Q: A lone asparagine sits on a loop beside a largely hydrophobic stretch of sheet in the target, a phosphatidylethanolamine-binding protein from Actinomycetota. The binder is a 66-residue miniprotein.

Target sequence: MPRRYTCEGENVSPPLAVNGVPTRTTSLALLLQDPDAPRGTFTHWMAWDIDPHTTHLTAGEHPTGAAEGRNGFGGTGYGGPCPPRGDHPHRYVLTVYAGDGRPDLAPTATPDDLLRALSGHTLATGTLTGRYGR

Starting binder: MSSRFERAFEEARRLYARRGYRLYRDPEGRIEYEDLRRPGRINVTPFSDDPEEALEQALEQLELER

Computed backbone of the complex, before any changes:
């Protein structure tokens, strides 16, 4: 994970490109999580109801039409990697979901709420892992 | 693009191909990959639109999947 997208840089969402989305897809969702966080998996970015025709996001772009959920910092939308100093680099796992329905979630939805809403409705997924340490 | 970058990209392309992925540059020069063997799988590109950073991430991604 480049420093620009972390708490030590601009702290904005990274650019992304997505391909291979099935034609029956009606929405995309994403989760960016740190499974290596000291108090369990930490959520950096959660979004749903993303336009299924989205192929590219630029740095810091809000996905068109999407709802963004709370991150583990207590804010809404993207909060960049900020691992404890001196830890081994943490993994930051981005998963994109192609769904055949739209999650009907409150703004306070948890990652588990999103995953339950996607259960039985996920046509495809994609995963990208980055590492960052300080 | 420097010849060092081009050599590194060709090496990465070969490593990705052995895993069943096509590593390529799109018309804007971004580094992307796709899984040619698994229909319905979404492909997500590296966390950067800087080609050198994107290539470094692509190589790191292969290391994480070993």
């Amino acid at each position: 994970m480049p420093r620009r997208y972390t708490c030590e840089g601009e702290n904005v969402s990274p650019p992304l490109a997505v391909n291979g989305v099935p034609t029956r897809t009606t929405s995309l969702a994403l989760l960016l999580q740190d499974p290596d966080a000291p108090r369990g998996t930490f959520t950096h970015w959660m979004a749903w109801d993303i336009d299924p025709h989205t192929t590219h996001l630029t740095a810091g772009e809000h996905p068109t039409g999407a709802a963004e959920g709370r991150n583990g910092f207590g804010g809404t939308g993207y909060g960049g990697p900020c691992p404890p100093r001196g830890d081994h680099p943490h993994r930051y796992v981005l998963t994109v979901y192609a769904g055949d329905g739209r999650p009907d979630l409150a703004p306070t939805a948890t990652p588990d709420d999103l995953l339950r809403a996607l259960s039985g409705h996920t046509l495809a997924t994609g995963t990208l892992t980055g590492r960052y340490g300080r | 693009m420097s010849s060092r970058f081009e050599r590194a990209f060709e090496e990465a392309r070969r490593l990705y191909a052995r895993r069943g992925y096509r590593l390529y540059r799109d018309p804007e020069g971004r580094i992307e990959y796709e899984d040619l063997r698994r229909p319905g799988r979404i492909n997500v590109t590296p966390f950067s639109d800087d080609p050198e950073e994107a290539l470094e991430q692509a190589l790191e991604q292969l290391e994480l999947e070993r």

How should I read the mutants?

A: Every structure and outcome here is computed, and none is measured. Each mutant is compared with the template, the best design so far. Edited residues are always the binder's, and the residues they touch are the target's.

Q: What does Phe47→Tyr/Glu60→Pro/Leu64→His do? Phe47 lies against Met1, Pro14, Leu16, Leu94, Leu128 and Gly130. Glu60 grazes Met1 and Arg131, and Leu64 rests on Thr129 and Arg131.

A: Predicted affinity is lower, with no reliable pose. A proline in the second helix or a hydroxyl in a greasy pocket could be responsible.

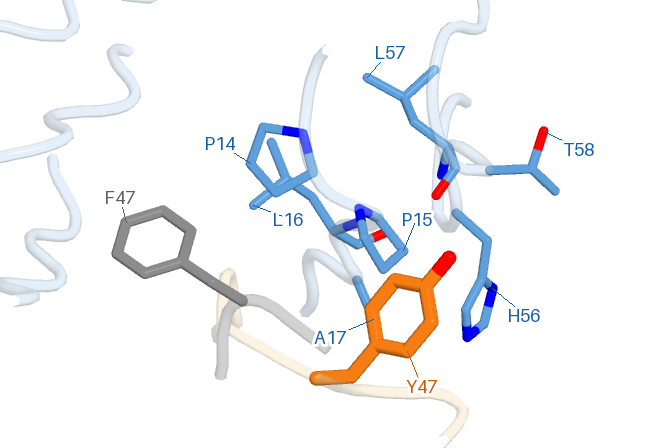
Phe47→Tyr overlaid on the template's pose near Pro14 and Leu16, with the old side chain gray, the new orange and target residues blue. The close-ups each come from a single predicted structure, whose polar contacts are dashed; the description keeps to bonds found in a majority of the models.

Q: And Phe47→Met alone, in that same pocket?

A: Predicted affinity is about the same, though the placement is uncertain. Methionine may be an adequate hydrophobic substitute.

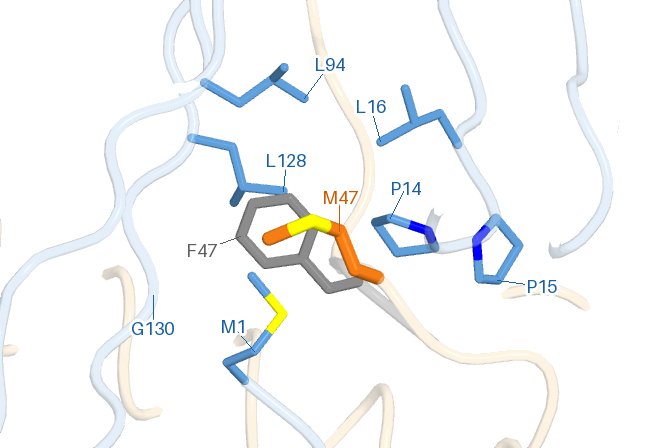
Phe47→Met among target Met1, Pro14, Leu16, Leu94 and Leu128.

Q: Asp26, on the first strand, only brushes His56. What about Asp26→Tyr?

A: It comes out level in the prediction. The tyrosine finds no lasting partner, and a new salt bridge from binder Asp49 to target Arg4 brings no evident benefit.

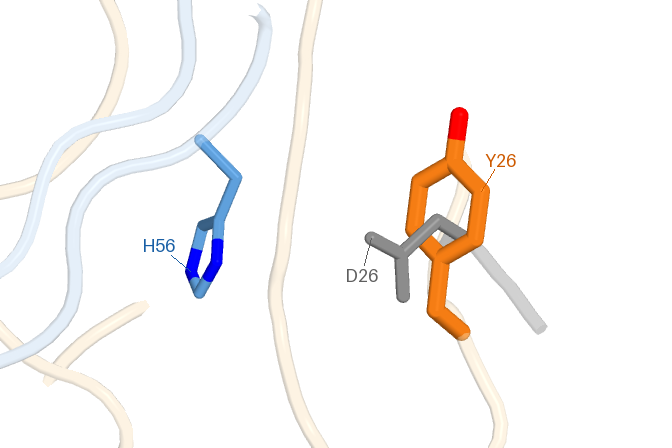
Asp26→Tyr beside target His56.

Q: Tyr33→Asn/Phe47→Leu/Glu53→Trp? Tyr33 skims Asn19, Thr127 and Leu128, Phe47 occupies its pocket, and Glu53 leans on Pro2.

A: Predicted affinity hardly moves. The pose is too doubtful to say why.

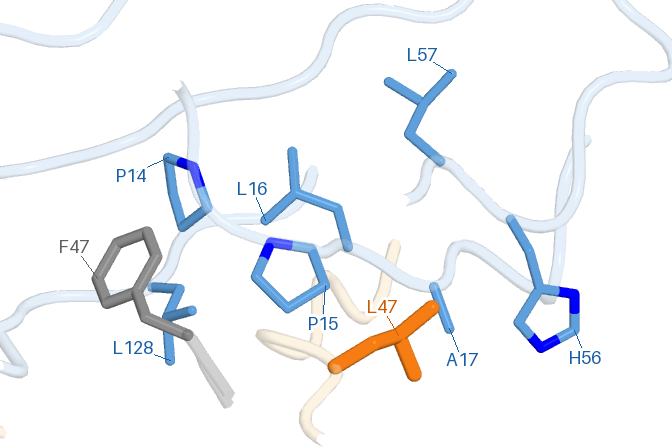
Phe47→Leu overlaid on the template's pose near target Pro14, Leu16 and Leu128.

Q: Arg30 and Glu32 both hydrogen-bond to His56, while Gln61 touches Leu128 and bonds to the Thr129 backbone. What of Arg30→Leu/Glu32→Asp/Gln61→Phe?

A: That mutant falls behind in the prediction, without a trustworthy pose. Removing or shortening three hydrogen-bonding side chains is a plausible cause.

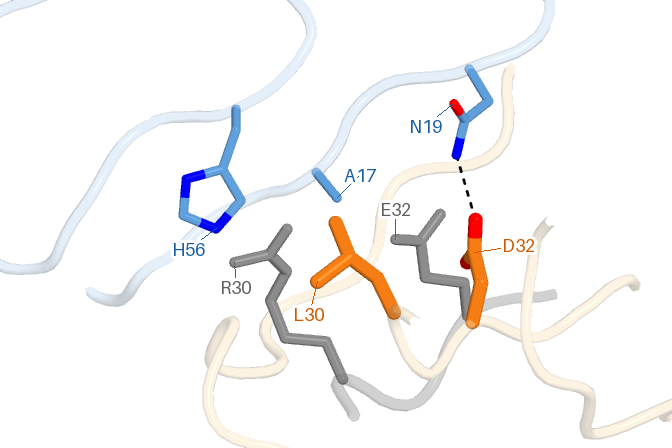
Arg30→Leu/Glu32→Asp near target Ala17, Asn19 and His56.

Q: Loop residue Thr45 bonds to the Ala17 backbone through both main chain and side chain. Does Thr45→Ile matter?

A: Predicted affinity is essentially unchanged. The main-chain bond and packing against Ala17 survive, so the hydroxyl looks dispensable.

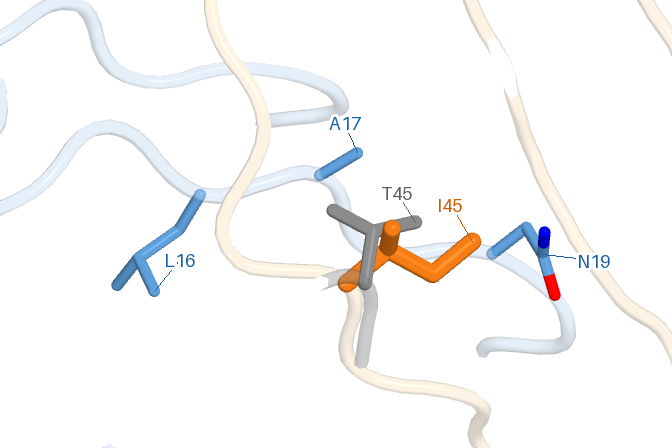
Thr45→Ile beside target Leu16, Ala17 and Asn19.

Q: Gln57, on the second helix, rests on Pro2. What about Gln57→Tyr?

A: The prediction is a tie. Tyrosine also rests on Pro2, and its ring gains no further partner.

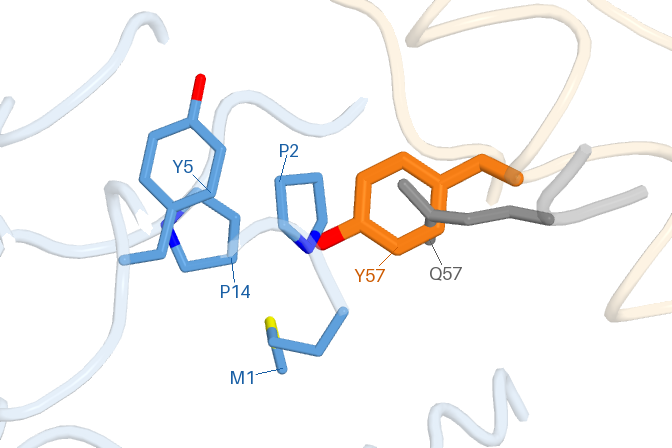
Gln57→Tyr near target Met1, Pro2 and Tyr5.

Q: Asn43→Gln/Thr45→Ser/Gln61→Asn? Asn43 bonds to Asn19 by main chain and side chain, Thr45 pairs with Ala17, and Gln61 meets Leu128 and Thr129.

A: Predicted affinity is higher, and this becomes the template. Both main-chain bonds persist, Gln43 lies against Asn19, and Asn61 keeps the old contacts. Binder Glu60 gains a bond to the Arg131 backbone. The fit may be subtly better, but no single edit can be credited.

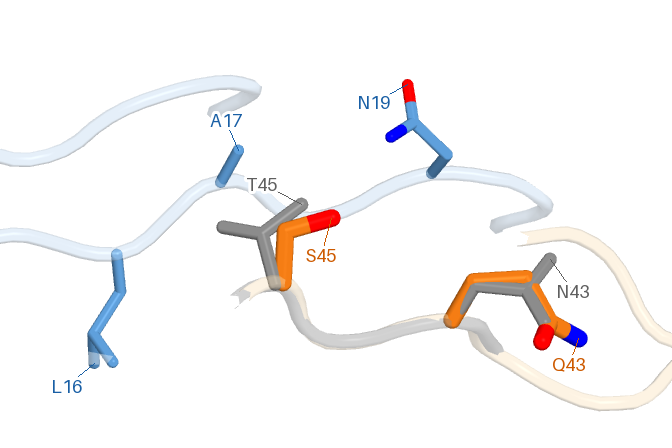
Asn43→Gln/Thr45→Ser along target Leu16, Ala17 and Asn19.

Q: Arg41→Phe/Phe47→Ile/Asn61→Ala? Arg41 lightly touches Gly20, Ala124, Thr125 and Thr127, Phe47 sits in its pocket, and Asn61 contacts Leu128 and Thr129.

A: It comes out behind in the prediction, with uncertain docking. Branched isoleucine may fit the pocket poorly, and alanine cannot make Asn61's hydrogen bond.

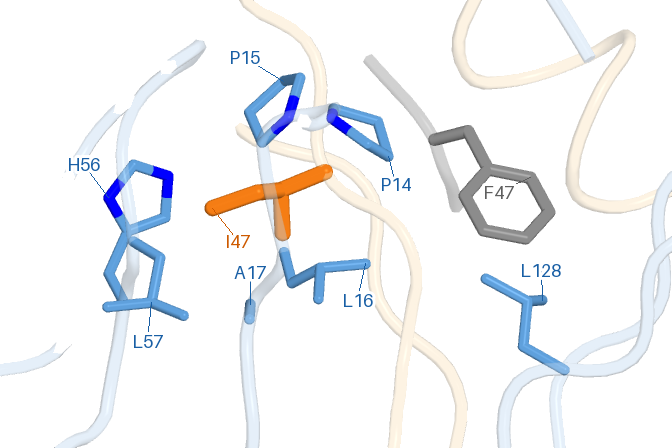
Phe47→Ile overlaid on the template's pose near target Pro14, Leu16 and Leu128.

Q: Asp49 touches Pro15 and bonds to His56, Glu53 meets Pro2, and Asn61 holds Thr129. How does Asp49→Thr/Glu53→Val/Asn61→Gly fare?

A: Predicted affinity is far lower, and no dependable pose emerges. Valine and glycine both favor helices poorly, so the second helix may suffer.

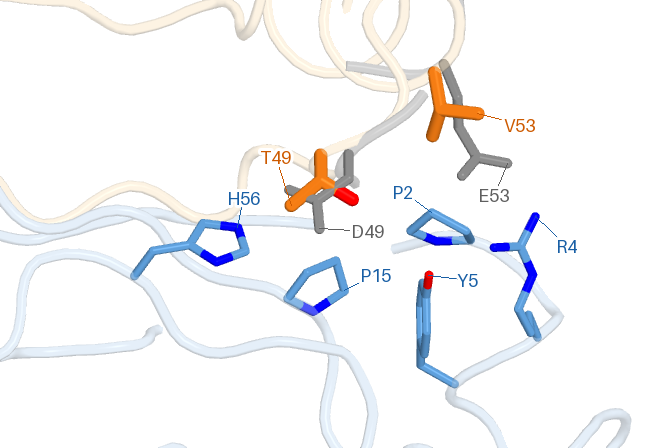
Asp49→Thr/Glu53→Val overlaid on the template's pose near target Pro2, Pro15 and His56.

Q: In the current template, Glu32 on the second strand hydrogen-bonds to Asn19. What about Glu32→Phe?

A: It comes out far ahead in the prediction and is the new template. The ring covers Ala17, Val18 and Asn19, probably burying surface that a charged side chain suits poorly. Binder Tyr24 now bonds to Asn19 and Ile42 reaches Val18, although Tyr33 loses a bond to Thr127 and Gln57 leaves Met1.

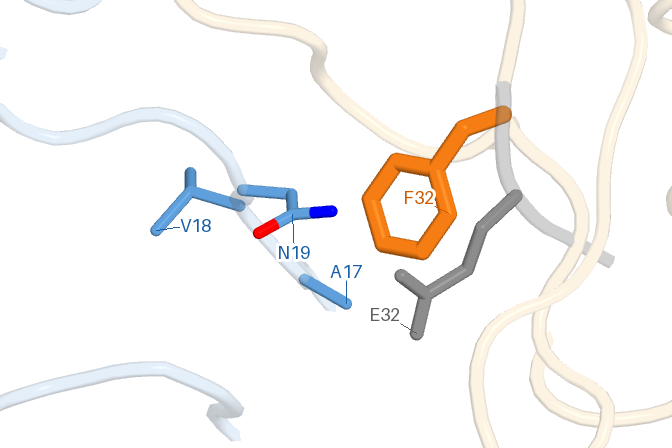
Glu32→Phe against target Ala17, Val18 and Asn19.

Q: Pro46→Ile/Asp49→Gln/Asn61→Ala? Pro46 grazes Pro15 and Leu128, Asp49 meets Pro15 and His56, and Asn61 bonds to the Thr129 backbone.

A: Predicted affinity drops. Ile46 hardly reaches Leu128, Gln49 keeps Pro15 but loses His56, and Ala61 has no stable contact. The lost hydrogen bonds may explain it, as may a looser loop without proline.

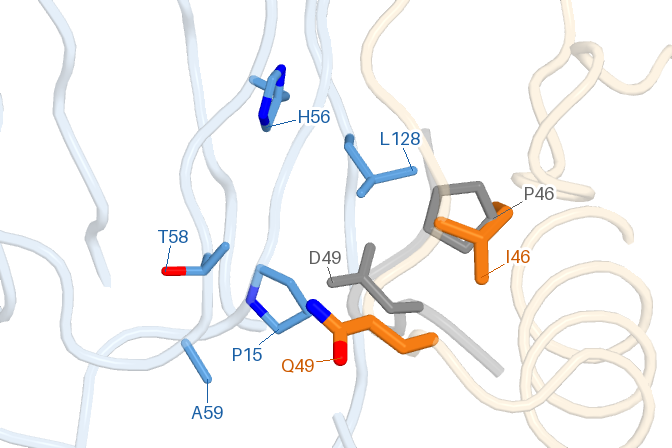
Pro46→Ile/Asp49→Gln near target Pro15, His56 and Leu128.

Q: What about Phe32→Thr, replacing the ring over Ala17, Val18 and Asn19?

A: Predicted affinity is much lower. Threonine only brushes Asn19, and binder Tyr24 loses its bond there. New contacts elsewhere apparently cannot replace the ring's coverage.

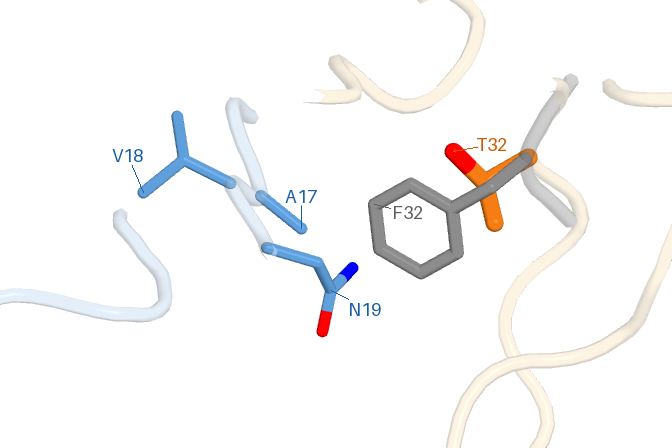
Phe32→Thr beside target Ala17, Val18 and Asn19.

Q: Phe32→Leu/Ser45→Asp/Glu60→Asp? Phe32 covers that same stretch, Ser45 bonds to Ala17, and Glu60 just reaches Arg131.

A: This lands far behind in the prediction, with no credible pose. Leucine may cover too little, and aspartate may put a charge against the Ala17 backbone.

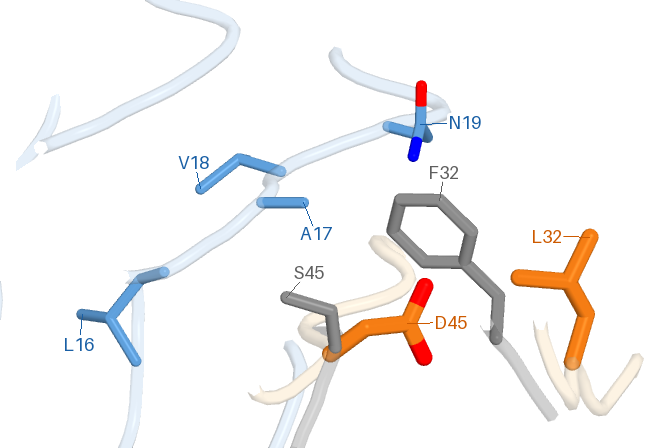
Phe32→Leu/Ser45→Asp near target Leu16, Ala17, Val18 and Asn19.

Q: And Phe32→Met/Gln43→Leu/Asn61→Tyr? Besides the ring's contacts, this involves Gln43's main-chain bond to Asn19 and Asn61's bond to Thr129.

A: Predicted affinity falls steeply. Met32 touches Ala17 and Asn19 but misses Val18, which binder Ile42 also loses. Leu43 keeps the main-chain bond, while Tyr61 trades Thr129 for Pro2. Thinner coverage of Val18 is one possible cause among these.

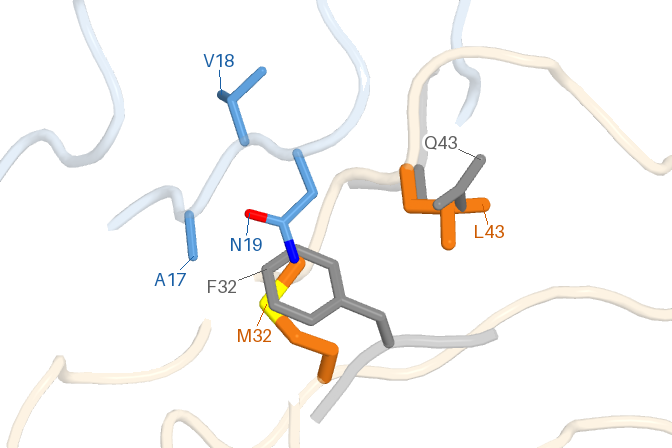
Phe32→Met/Gln43→Leu along target Ala17, Val18 and Asn19.

Q: Ser45 pairs with Ala17, and Asp49 contacts Pro15 and His56. What does Ser45→Leu/Asp49→Trp do?

A: It trails by a wide margin in the prediction, and its placement is unresolved. Isoleucine was tolerated at 45 in an earlier template, so size there is no sure explanation; tryptophan may crowd the loop.

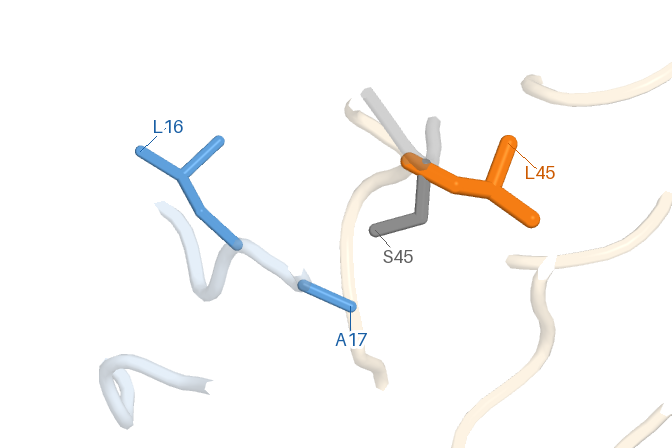
Ser45→Leu beside target Leu16 and Ala17.

Q: Tyr24 bonds to Asn19, and Val44 sits on Val96, Gly126 and Leu128. What about Tyr24→Trp/Val44→Ile?

A: Predicted affinity rises, and both edits are kept. Trp24 lies against Asn19, to which binder Gln43 now adds a side-chain bond. Ile44 extends the old contacts to Leu94 and Thr127. Fuller packing probably helps, though either edit could be responsible.

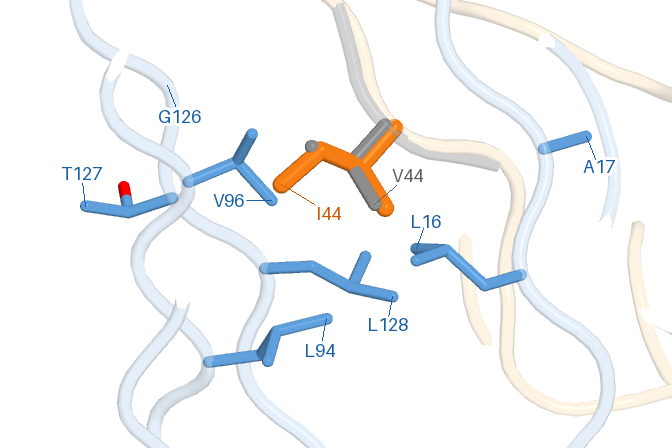
Val44→Ile against target Leu94, Val96, Gly126, Thr127 and Leu128.

Q: Which design is best overall?

A: That last mutant, carrying Tyr24→Trp/Glu32→Phe/Asn43→Gln/Val44→Ile/Thr45→Ser/Gln61→Asn. Its predicted affinity is far higher than the starting binder's, and its interface is modelled with confidence.

Final binder: MSSRFERAFEEARRLYARRGYRLWRDPEGRIFYEDLRRPGRIQISPFSDDPEEALEQALENLELER

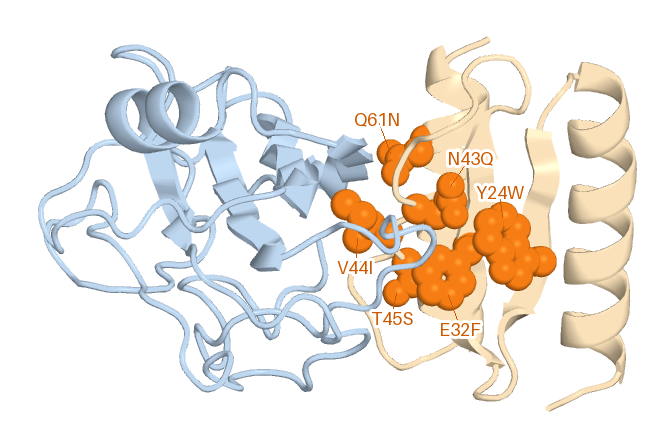
The final complex, with the target pale blue, the binder pale orange and side chains that differ from the start as orange spheres.

Q: What does this target want from a binder?

A: The predictions favor a binder loop whose main chain bonds to the target, with positions 42, 43 and 45 pairing with Thr125, Asn19 and Ala17. Hydrophobic side chains accompany it: Ile42 and Ile44 on the sheet around Val96, and Phe47 by Pro14, Leu94 and Leu128, where methionine may also serve. The clearest preference is for phenylalanine at 32, over target Ala17, Val18 and Asn19, and the best design adds Trp24 beside Asn19.

At the edges, the favored design keeps polar partners: binder Arg30 for target His56, Glu60 for Arg131, and Asn61 for the Thr129 backbone. The predictions argue against small or charged residues at 32. Less certainly, since these edits came in groups, they discourage proline or glycine in the second helix, removing the hydrogen bond at 61, and replacing Asp49.